User: The target is the fatty acid metabolism regulator protein from Bacillales.

Target sequence: MNRTTIVERELIKAILQGDYPAGSQMETERELAVNYQIGRPAIREVLQRLSHGGWLTLKKGHRAVVNDYWYGGNSTTIVDIIEYFDQVPDAFVLYFLEMRIALTPQYVKKAVKLNHPKVVGVLSEIDELPDLPEAFAFYDWKVQKELARLSENPIFSLVLNSFEPAFVKIAMKYFESSFRREASLSYYKKLLDAALKGDEQQAEKLALAMMEKSHALWENQLSPHEKIGVKFKFDDIQ

Starting minibinder: MSEAELIEDLIKLMRLFLELYDEIDDEEEKKEFEEVIAKVRNALAKDDVDTEELEEVLEEAKEEYKKILERRERRRKQ

A model of the two together, with the target as the first chain:
């Protein structure tokens, strides 16, 4: 891991731990360069990367201002947490699944309505899918990406693509359970049947039910305190 | 046949294949069936497949379906 990546990771950790509250200012580039023992151009690069990732707001002639990353960030912000700390925050997973409850039934419905033969082509691979967590995770991503494309609304595709690293990481953890793999296999077979019939209304219903089930399965594994006031657990993972 | 008609026939065959696949016990027959299913799947999934390719896949799929039905009919009589 190079020096700029180490500094970037340490600054993100500090923000997440509350050392830099939302709306506060960071040290100057000169002060950060001294503190982290790297050159000012390297600090400038780190600050630019953090700004691009939704962590900071940069304004010429001013110190970097720390964003409220939960509401002022973007999908890259959460992807950074997952990639740097190998952690999938429980709150993010629940909110991500709520978004899928809203979006997935719609792009599945449109894909079947507009392109049911191609949906059949995409889904017919399920009989050849190995019963392995990673096989299910990559297949699920492939299915969602293709169904969004076949909905012919490119905004669905753009939204999903922005979450790709988060999606795959969550899916790999989700599919560690054989029960969850069996539930998804049953769902895909029912969705295939709906696509074979061109029944977009049934496809929408099936997708909604599956997304609600996925949310419930994840939520039910959490203790009450993990659902309320969820914090990142960086002190335990270091 | 038009592209739409070829695709609809392929959809009908795919449904028949998937229904029959669940009843197959013989591993060699299963693998042969999977190969034909894969060809139909790939043809249905392509964005830019021409009607000649669809016709070729459809004819191969029909021939394989007929072969499977004939083998199953002979087994039931034995």
């Amino acid at each position: 891991m190079n020096r700029t990546t180490i500094v970037e990771r340490e600054l993100i950790k500090a923000i997440l731990q509350g050392d830099y509250p939302a709306g506060s200012q960071m040290e100057t580039e000169r002060e950060l360069a001294v503190n982290y023992q790297i050159g000012r151009p390297a600090i400038r690069e780190v600050l630019q990367r953090l700004s691009h990732g939704g962590w900071l707001t940069l304004k010429k002639g001013h110190r970097a201002v720390v964003n409220d990353y939960w509401y002022g960030g973007n999908s890259t912000t959460i992807v950074d947490i997952i990639e740097y700390f190998d952690q999938v925050p429980d709150a993010f997973v629940l909110y991500f699944l709520e978004m899928r409850i809203a979006l997935t039934p719609q792009y599945v419905k449109k894909a079947v309505k507009l392109n049911h033969p191609k949906v059949v082509g995409v889904l017919s691979e399920i009989d050849e899918l190995p019963d392995l967590p990673e096989a299910f995770a990559f297949y699920d991503w492939k299915v969602q990406k293709e169904l969004a494309r076949l909905s012919e609304n490119p905004i669905f595709s753009l939204v999903l693509n922005s979450f790709e690293p988060a999606f795959v990481k969550i899916a790999m953890k989700y599919f560690e359970s054989s029960f969850r793999r069996e539930a998804s296999l049953s769902y895909y077979k029912k969705l295939l049947d709906a696509a074979l019939k061109g029944d977009e209304q049934q496809a929408e219903k099936l997708a909604l039910a599956m997304m609600e089930k996925s949310h419930a399965l994840w939520e039910n594994q959490l203790s009450p305190h993990e659902k309320i006031g969820v914090k990142f657990k960086f002190d335990d993972i270091q | 046949m038009s592209e739409a008609e070829l695709i609809e026939d392929l959809i009908k065959l795919m449904r028949l294949f998937l229904e029959l696949y669940d009843e197959i016990d013989d591993e060699e027959e299963k693998k042969e069936f999977e190969e034909v299913i894969a060809k139909v799947r790939n043809a249905l999934a392509k964005d830019d497949v021409d009607t000649e390719e669809l016709e070729e896949v459809l004819e191969e799929a029909k021939e394989e379906y007929k072969k499977i039905l004939e083998r199953r009919e002979r087994r039931r009589k034995q």

Reply: All structures and binding changes here come from a model's predictions for each variant, not from measurements.

User: Does L to V at position 44 of the binder give the target a stronger partner than the starting design?

Reply: No, a weaker one is predicted. The mutation shortens a hydrophobic side chain in helix 2. Neither version docks convincingly, so contacts cannot explain the drop. The starting design remains the incumbent.

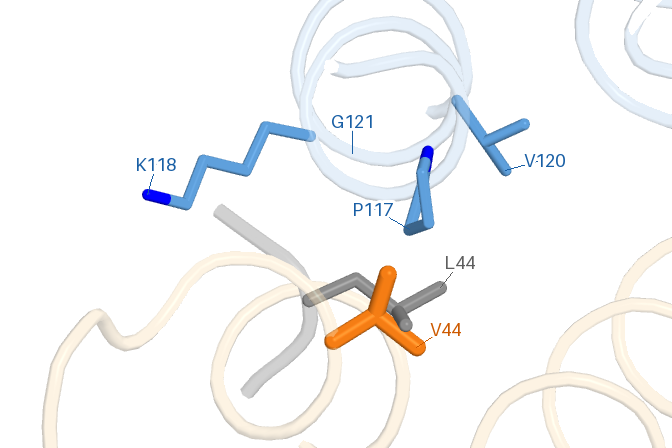
L to V at binder position 44 near target P117, K118, V120 and G121, with the old side chain gray, the new one orange and target residues blue. In every panel, a dashed line is a polar contact in that particular model; only those that persist from model to model count as bonds in the text.

User: With E to K at position 3 and A to L at position 45, is the complex more or less stable?

Reply: More stable, in the prediction, and this mutant becomes the incumbent. The binder now has a credible placement, with L45 of helix 2 resting against target K118 and G121. Glycine leaves room that a leucine could fill. K3, in helix 1, has no lasting contact, but the two mutations arrive together and neither can take sole credit.

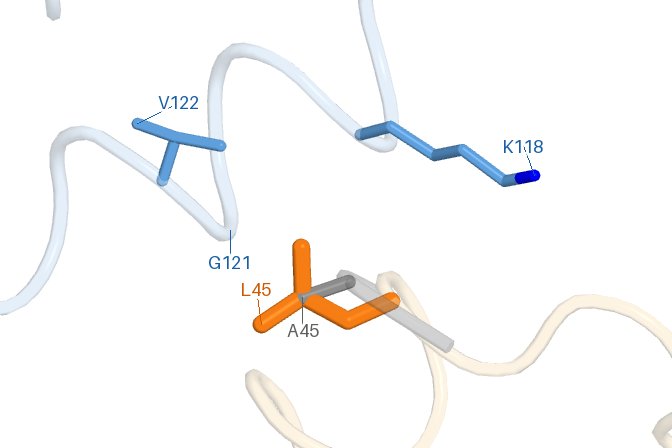
A to L at position 45, with target K118, G121 and V122.

User: Does the binder bind better or worse after I to V at position 11?

Reply: Better, the model predicts, so V11 is carried forward. In helix 1, I11 touches target P117, V120 and L196, while valine keeps P117 and L196. Elsewhere, binder R41 loses a hydrogen bond to target S124, binder D22 moves away from the like-charged target D127, and binder E34 trades target E128 for D127 as its acidic neighbour. The smaller side chain may let the helices settle more comfortably.

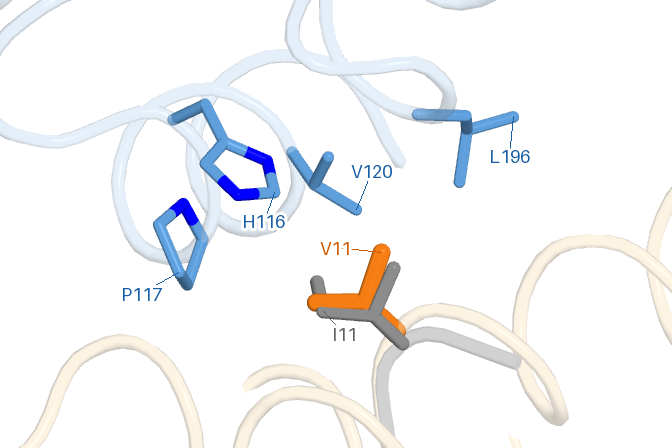
I to V at position 11, with target H116, P117, V120 and L196.

User: Is a mutant with I to Y at position 7, Y to F at position 21 and L to A at position 44 better, worse or the same?

Reply: Far worse in predicted binding, with no reliable docking left. In the incumbent, I7 touches target P117, Y21 touches target I126, and L44 covers target P117 and V120. Tyrosine could crowd the proline and alanine could leave a gap, while F21 lacks the old hydroxyl. Their effects cannot be separated, and all are dropped.

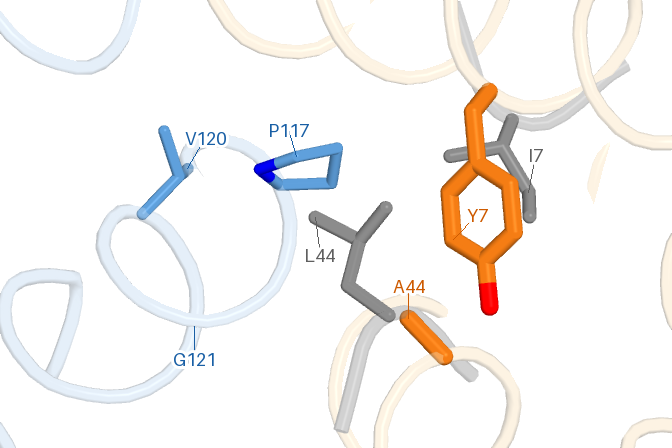
L to A at position 44 and I to Y at position 7, laid onto the earlier pose, with target P117, V120 and G121.

User: Tag this mutant as better, worse or tie: V to I at position 11, E to L at position 34 and L to E at position 45.

Reply: Worse, by a large predicted margin, so the incumbent stays. The model cannot place this binder with confidence. L34 removes a helix 2 acid near target D127, and I11 restores a residue that docked before. E45 is the likeliest suspect, since it puts a charge where leucine lies against target K118, G121 and V122, but it is not tested alone.

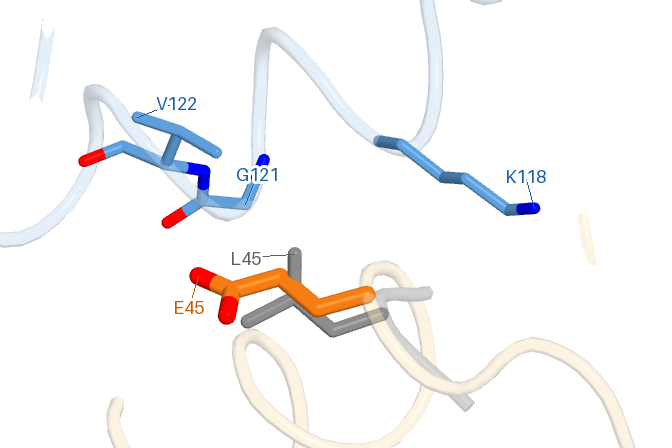
L to E at position 45, with target K118, G121 and V122.

User: Comment on whether R to A at position 41, L to E at position 44 and L to T at position 45 favour or disfavour binding.

Reply: Together they disfavour predicted binding and are discarded. The original helix 2 residues cover target P117, K118, V120, G121 and V122. The mutant sits differently: A41 grazes target S177 and Q221, E44 lies against S177 and hydrogen-bonds to S178, and T45 meets E176. With smaller or more polar side chains, this face probably no longer suits the original patch.

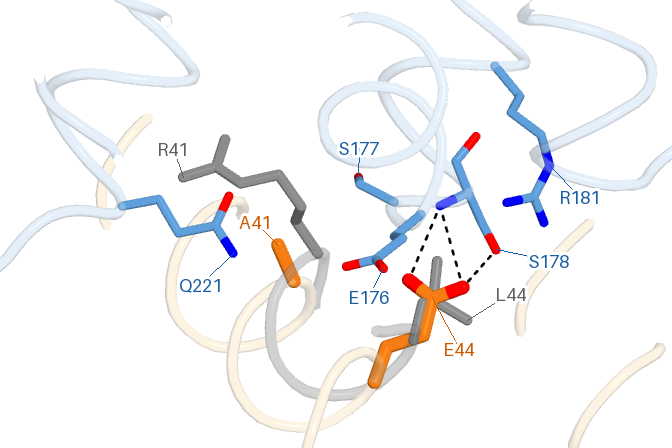
L to E at position 44 and R to A at position 41, with the old binder laid onto the new pose near target E176, S177, S178 and Q221.

User: Does V to L at position 11 give the target a stronger partner than the incumbent?

Reply: No, a much weaker one is expected, and V11 stays. Valine fits against target P117 and L196, whereas the leucine mutant has no dependable placement. Since isoleucine also trails valine, the space appears tight, and leucine's branching farther from the backbone may be especially awkward.

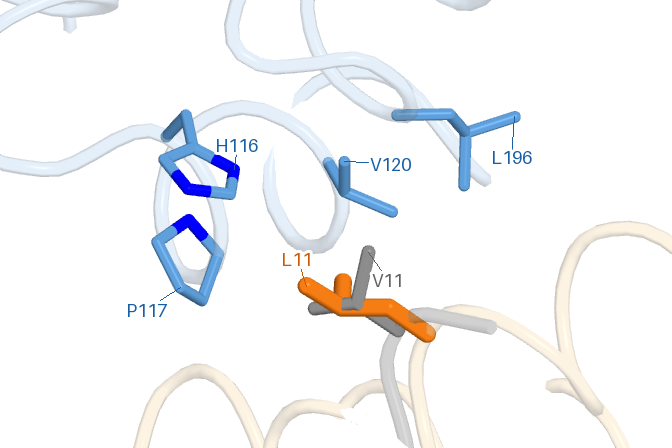
V to L at position 11, with target H116, P117, V120 and L196.

User: With E to R at position 34, is the complex more or less stable?

Reply: More stable, as modelled, making this the new incumbent. E34 sits close to the like-charged target D127, while R34 lies against target E128. No salt bridge appears, but replacing an acid with a base beside these acidic residues plausibly relieves repulsion.

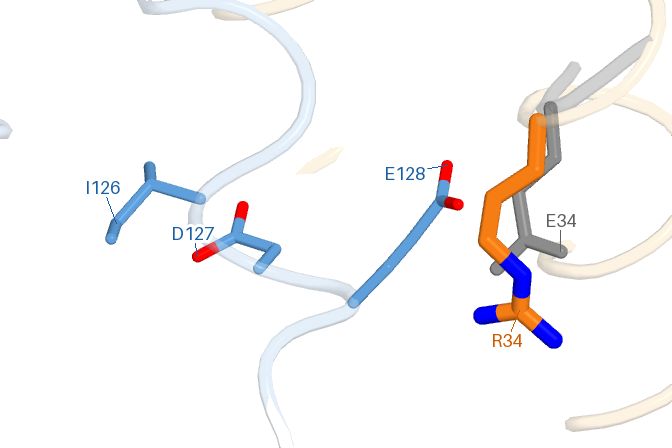
E to R at position 34, with target I126, D127 and E128.

User: Does the binder bind better or worse after L to F at position 69?

Reply: Neither, predicted binding is similar. This helix 3 position has no persistent target contact with either side chain, so the aromatic ring has nothing evident to add. L69 stays.

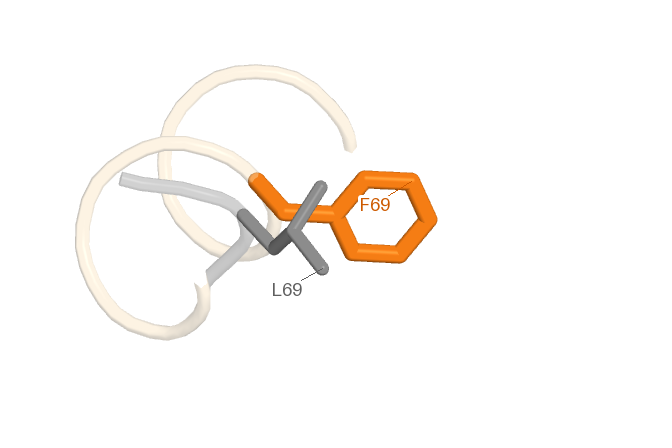
L to F at position 69, with no target residue close enough to draw.

User: Is the mutant with E to P at position 27 better, worse or the same?

Reply: About the same in the prediction, so it is not kept. Neither residue engages the target, although binder V11 gains a contact with target H116. Proline often disrupts helices, but may be tolerated this near the start of helix 2.

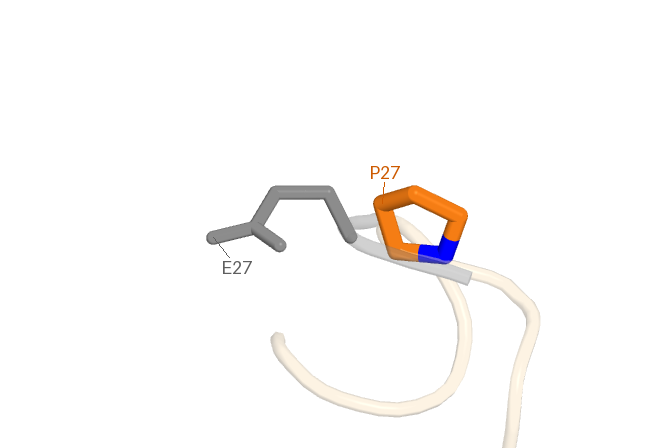
E to P at position 27, with no target residue close enough to draw.

User: Tag R to Q at position 15 as better, worse or tie.

Reply: Worse, by prediction, so R15 stays. This helix 1 arginine lies along target L196 and K197, despite sharing the lysine's charge. Glutamine ends that repulsion but keeps only L196, and a new salt bridge between binder R41 and target E128 does not make up the difference. Arginine's reach may matter, as may its charge with target D193 nearby.

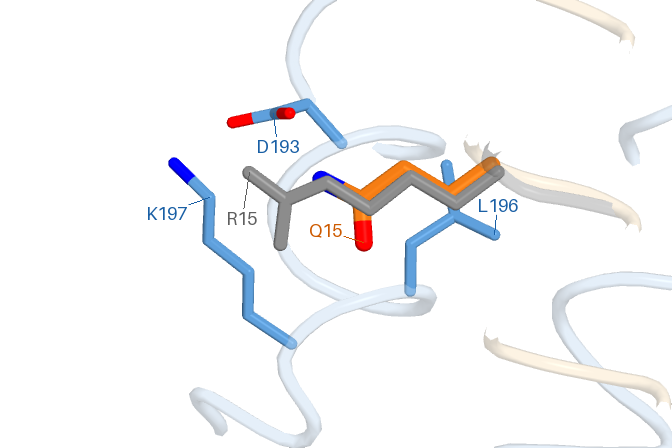
R to Q at position 15, with target D193, L196 and K197.

User: Comment on whether M to R at position 14 favours or disfavours binding.

Reply: It strongly disfavours predicted binding and is rejected. M14, in helix 1, nestles against target V120, S124 and L196, and with arginine the docking becomes uncertain. The likely cost is burying a charge in a mostly hydrophobic spot that suits a flexible, nonpolar side chain.

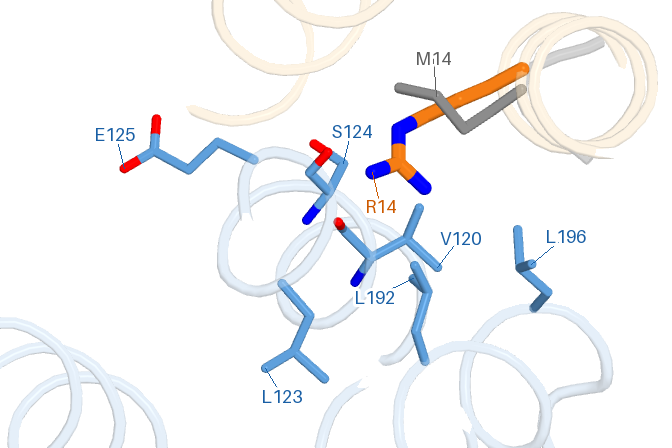
M to R at position 14, laid onto the earlier pose, with target V120, S124, L192 and L196.

User: Do E to L at position 29, K to R at position 30 and F to V at position 33 give the target a stronger partner?

Reply: Yes, a stronger predicted partner, and the incumbent now carries all three. None of these helix 2 positions holds a consistent target contact before or after, so their contacts do not explain the gain. An effect on the binder's own packing or charge is possible, but no single mutation can be credited.

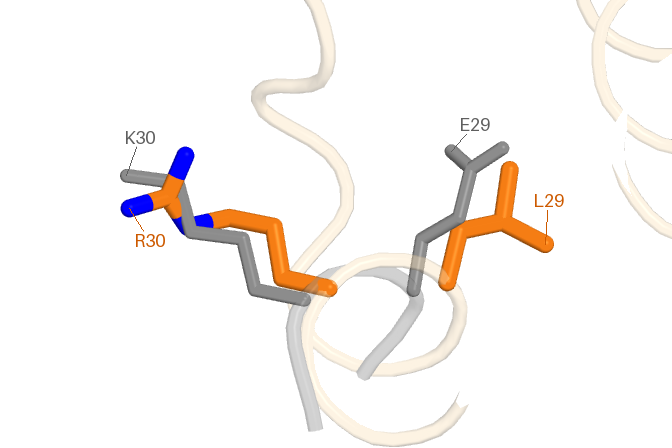
E to L at position 29 and K to R at position 30, with no target residue close enough to draw.

User: With R to I at position 15, R to H at position 41 and L to D at position 45, is the complex more or less stable?

Reply: Far less stable, the model predicts, with no trustworthy placement, so none is kept. In the incumbent, R15 forms a salt bridge with target D193. R41 bridges to target E125 and E128 and hydrogen-bonds to S124, while L45 covers target K118 and G121. The mutant gives up both arginines and puts an acid at a packing position, any of which could contribute.

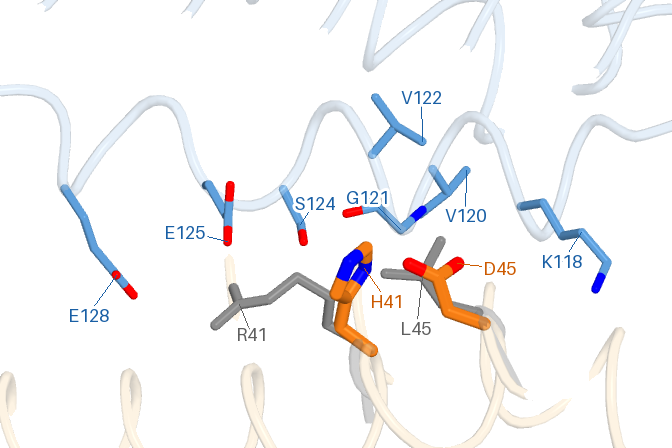
R to H at position 41 and L to D at position 45, laid onto the earlier pose, with target K118, G121, S124, E125 and E128.

User: Does the binder bind better or worse after Y to L at position 21, E to A at position 23 and D to E at position 47?

Reply: Neither, it is expected to bind similarly. L21 touches target D127 as Y21 does, and position 23, also in helix 1, stays off the interface. In the loop, the longer E47 keeps the salt bridge to target K118 and adds one to R149. Binder R30 and R34 now pair with target D127, and V11 reaches target H116. Exposed salt bridges compete with water, which may explain the lack of gain. The incumbent stays.

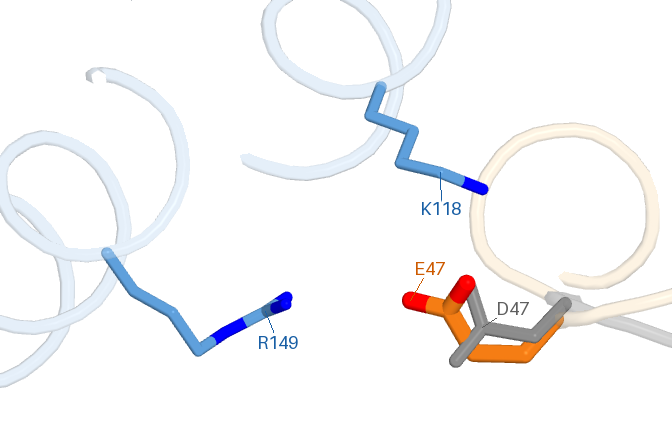
D to E at position 47, with target K118 and R149.

User: Is the mutant with K to E at position 67 and E to M at position 73 better, worse or the same?

Reply: About the same in predicted binding, and it is set aside. Both positions are in helix 3 and neither engages the target before or after, which probably explains why even a charge reversal passes unnoticed.

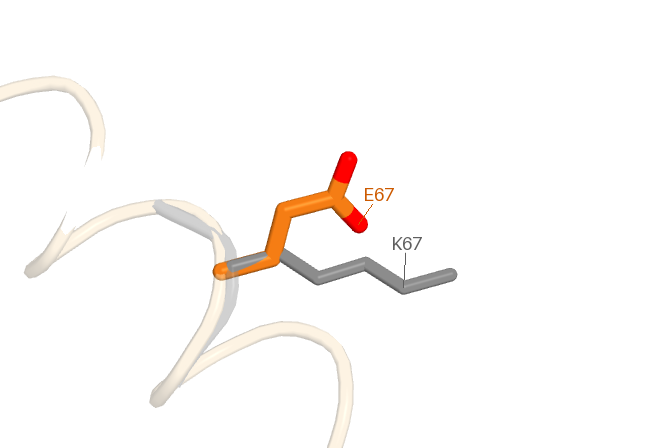
K to E at position 67, with no target residue close enough to draw.

User: Tag this mutant as better, worse or tie: A to E at position 4, Y to L at position 21 and D to E at position 47.

Reply: A predicted tie, leaving the incumbent unchanged. Position 4, in helix 1, makes no regular contact either way. L21 again takes tyrosine's place against target D127, E47 pairs with target K118 and R149, and binder R30 and R34 bridge to D127. This second tie suggests that L21 and E47 are acceptable together but offer no advantage.

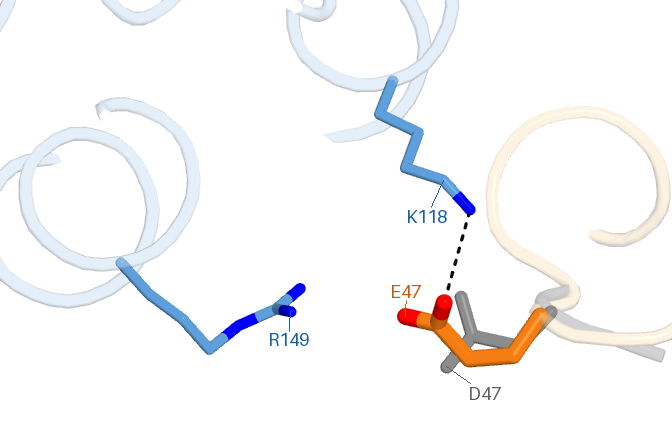
D to E at position 47, with target K118 and R149.

User: Comment on whether R to Y at position 41 favours or disfavours binding.

Reply: It heavily disfavours predicted binding, so R41 stays. Arginine lies over target G121, hydrogen-bonds to S124 and forms salt bridges with E125 and E128, whereas the tyrosine mutant finds no convincing fit. A neutral, rigid ring cannot replace those charge pairs and may also crowd the target helix.

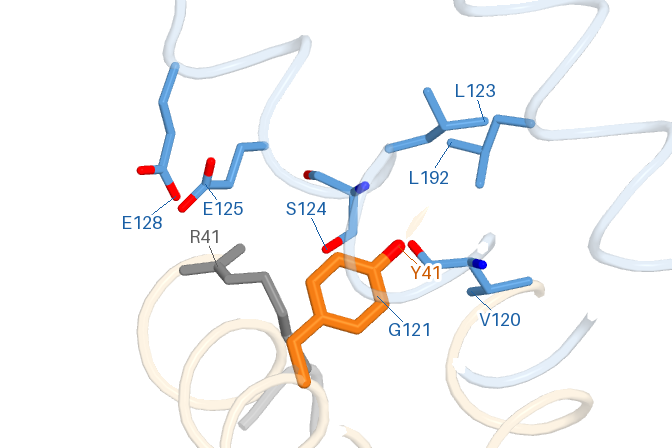
R to Y at position 41, laid onto the earlier pose, with target G121, S124, E125 and E128.

User: Which design is best overall?

Reply: The one combining K3, V11, L29, R30, V33, R34 and L45. Its predicted binding is far better than the start's, and its interface is modelled with confidence.

Final sequence: MSKAELIEDLVKLMRLFLELYDEIDDEELRKEVREVIAKVRNALLKDDVDTEELEEVLEEAKEEYKKILERRERRRKQ

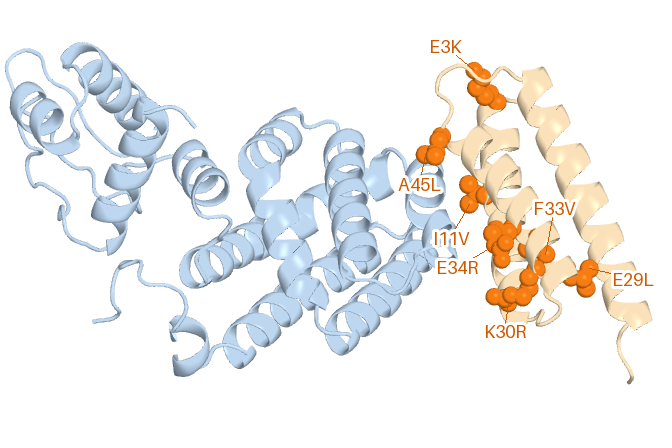
The whole final complex, with the target pale blue, the binder pale orange and side chains that differ from the start as orange spheres.

User: What does this target want from a binder?

Reply: The predictions favour a snug hydrophobic face on helices 1 and 2, covering target P117, V120, G121, L192 and L196. Binder I7, V11, M14, L18, L44 and L45 supply it. The clearest preferences are a small valine at 11 and methionine over arginine at 14. The support for leucine at 45 comes from combined mutations, and L18 is never varied.

Around that face, they favour long, positive side chains by the target's acids: binder R41 at target E125 and E128, R34 at E128, and R15 at D193. Binder E8 hydrogen-bonds to target H116, and an acid at binder position 47 pairs with target K118. Binder D22 remains near the like-charged target D127, with no alternative tested.

The changes to avoid, by these predictions, are extra bulk at 11, charge on the hydrophobic face, an acid at 34, and loss of arginine at 15 or 41. The helix 3 mutations make little difference, and additional salt bridges do not by themselves ensure a better predicted binder.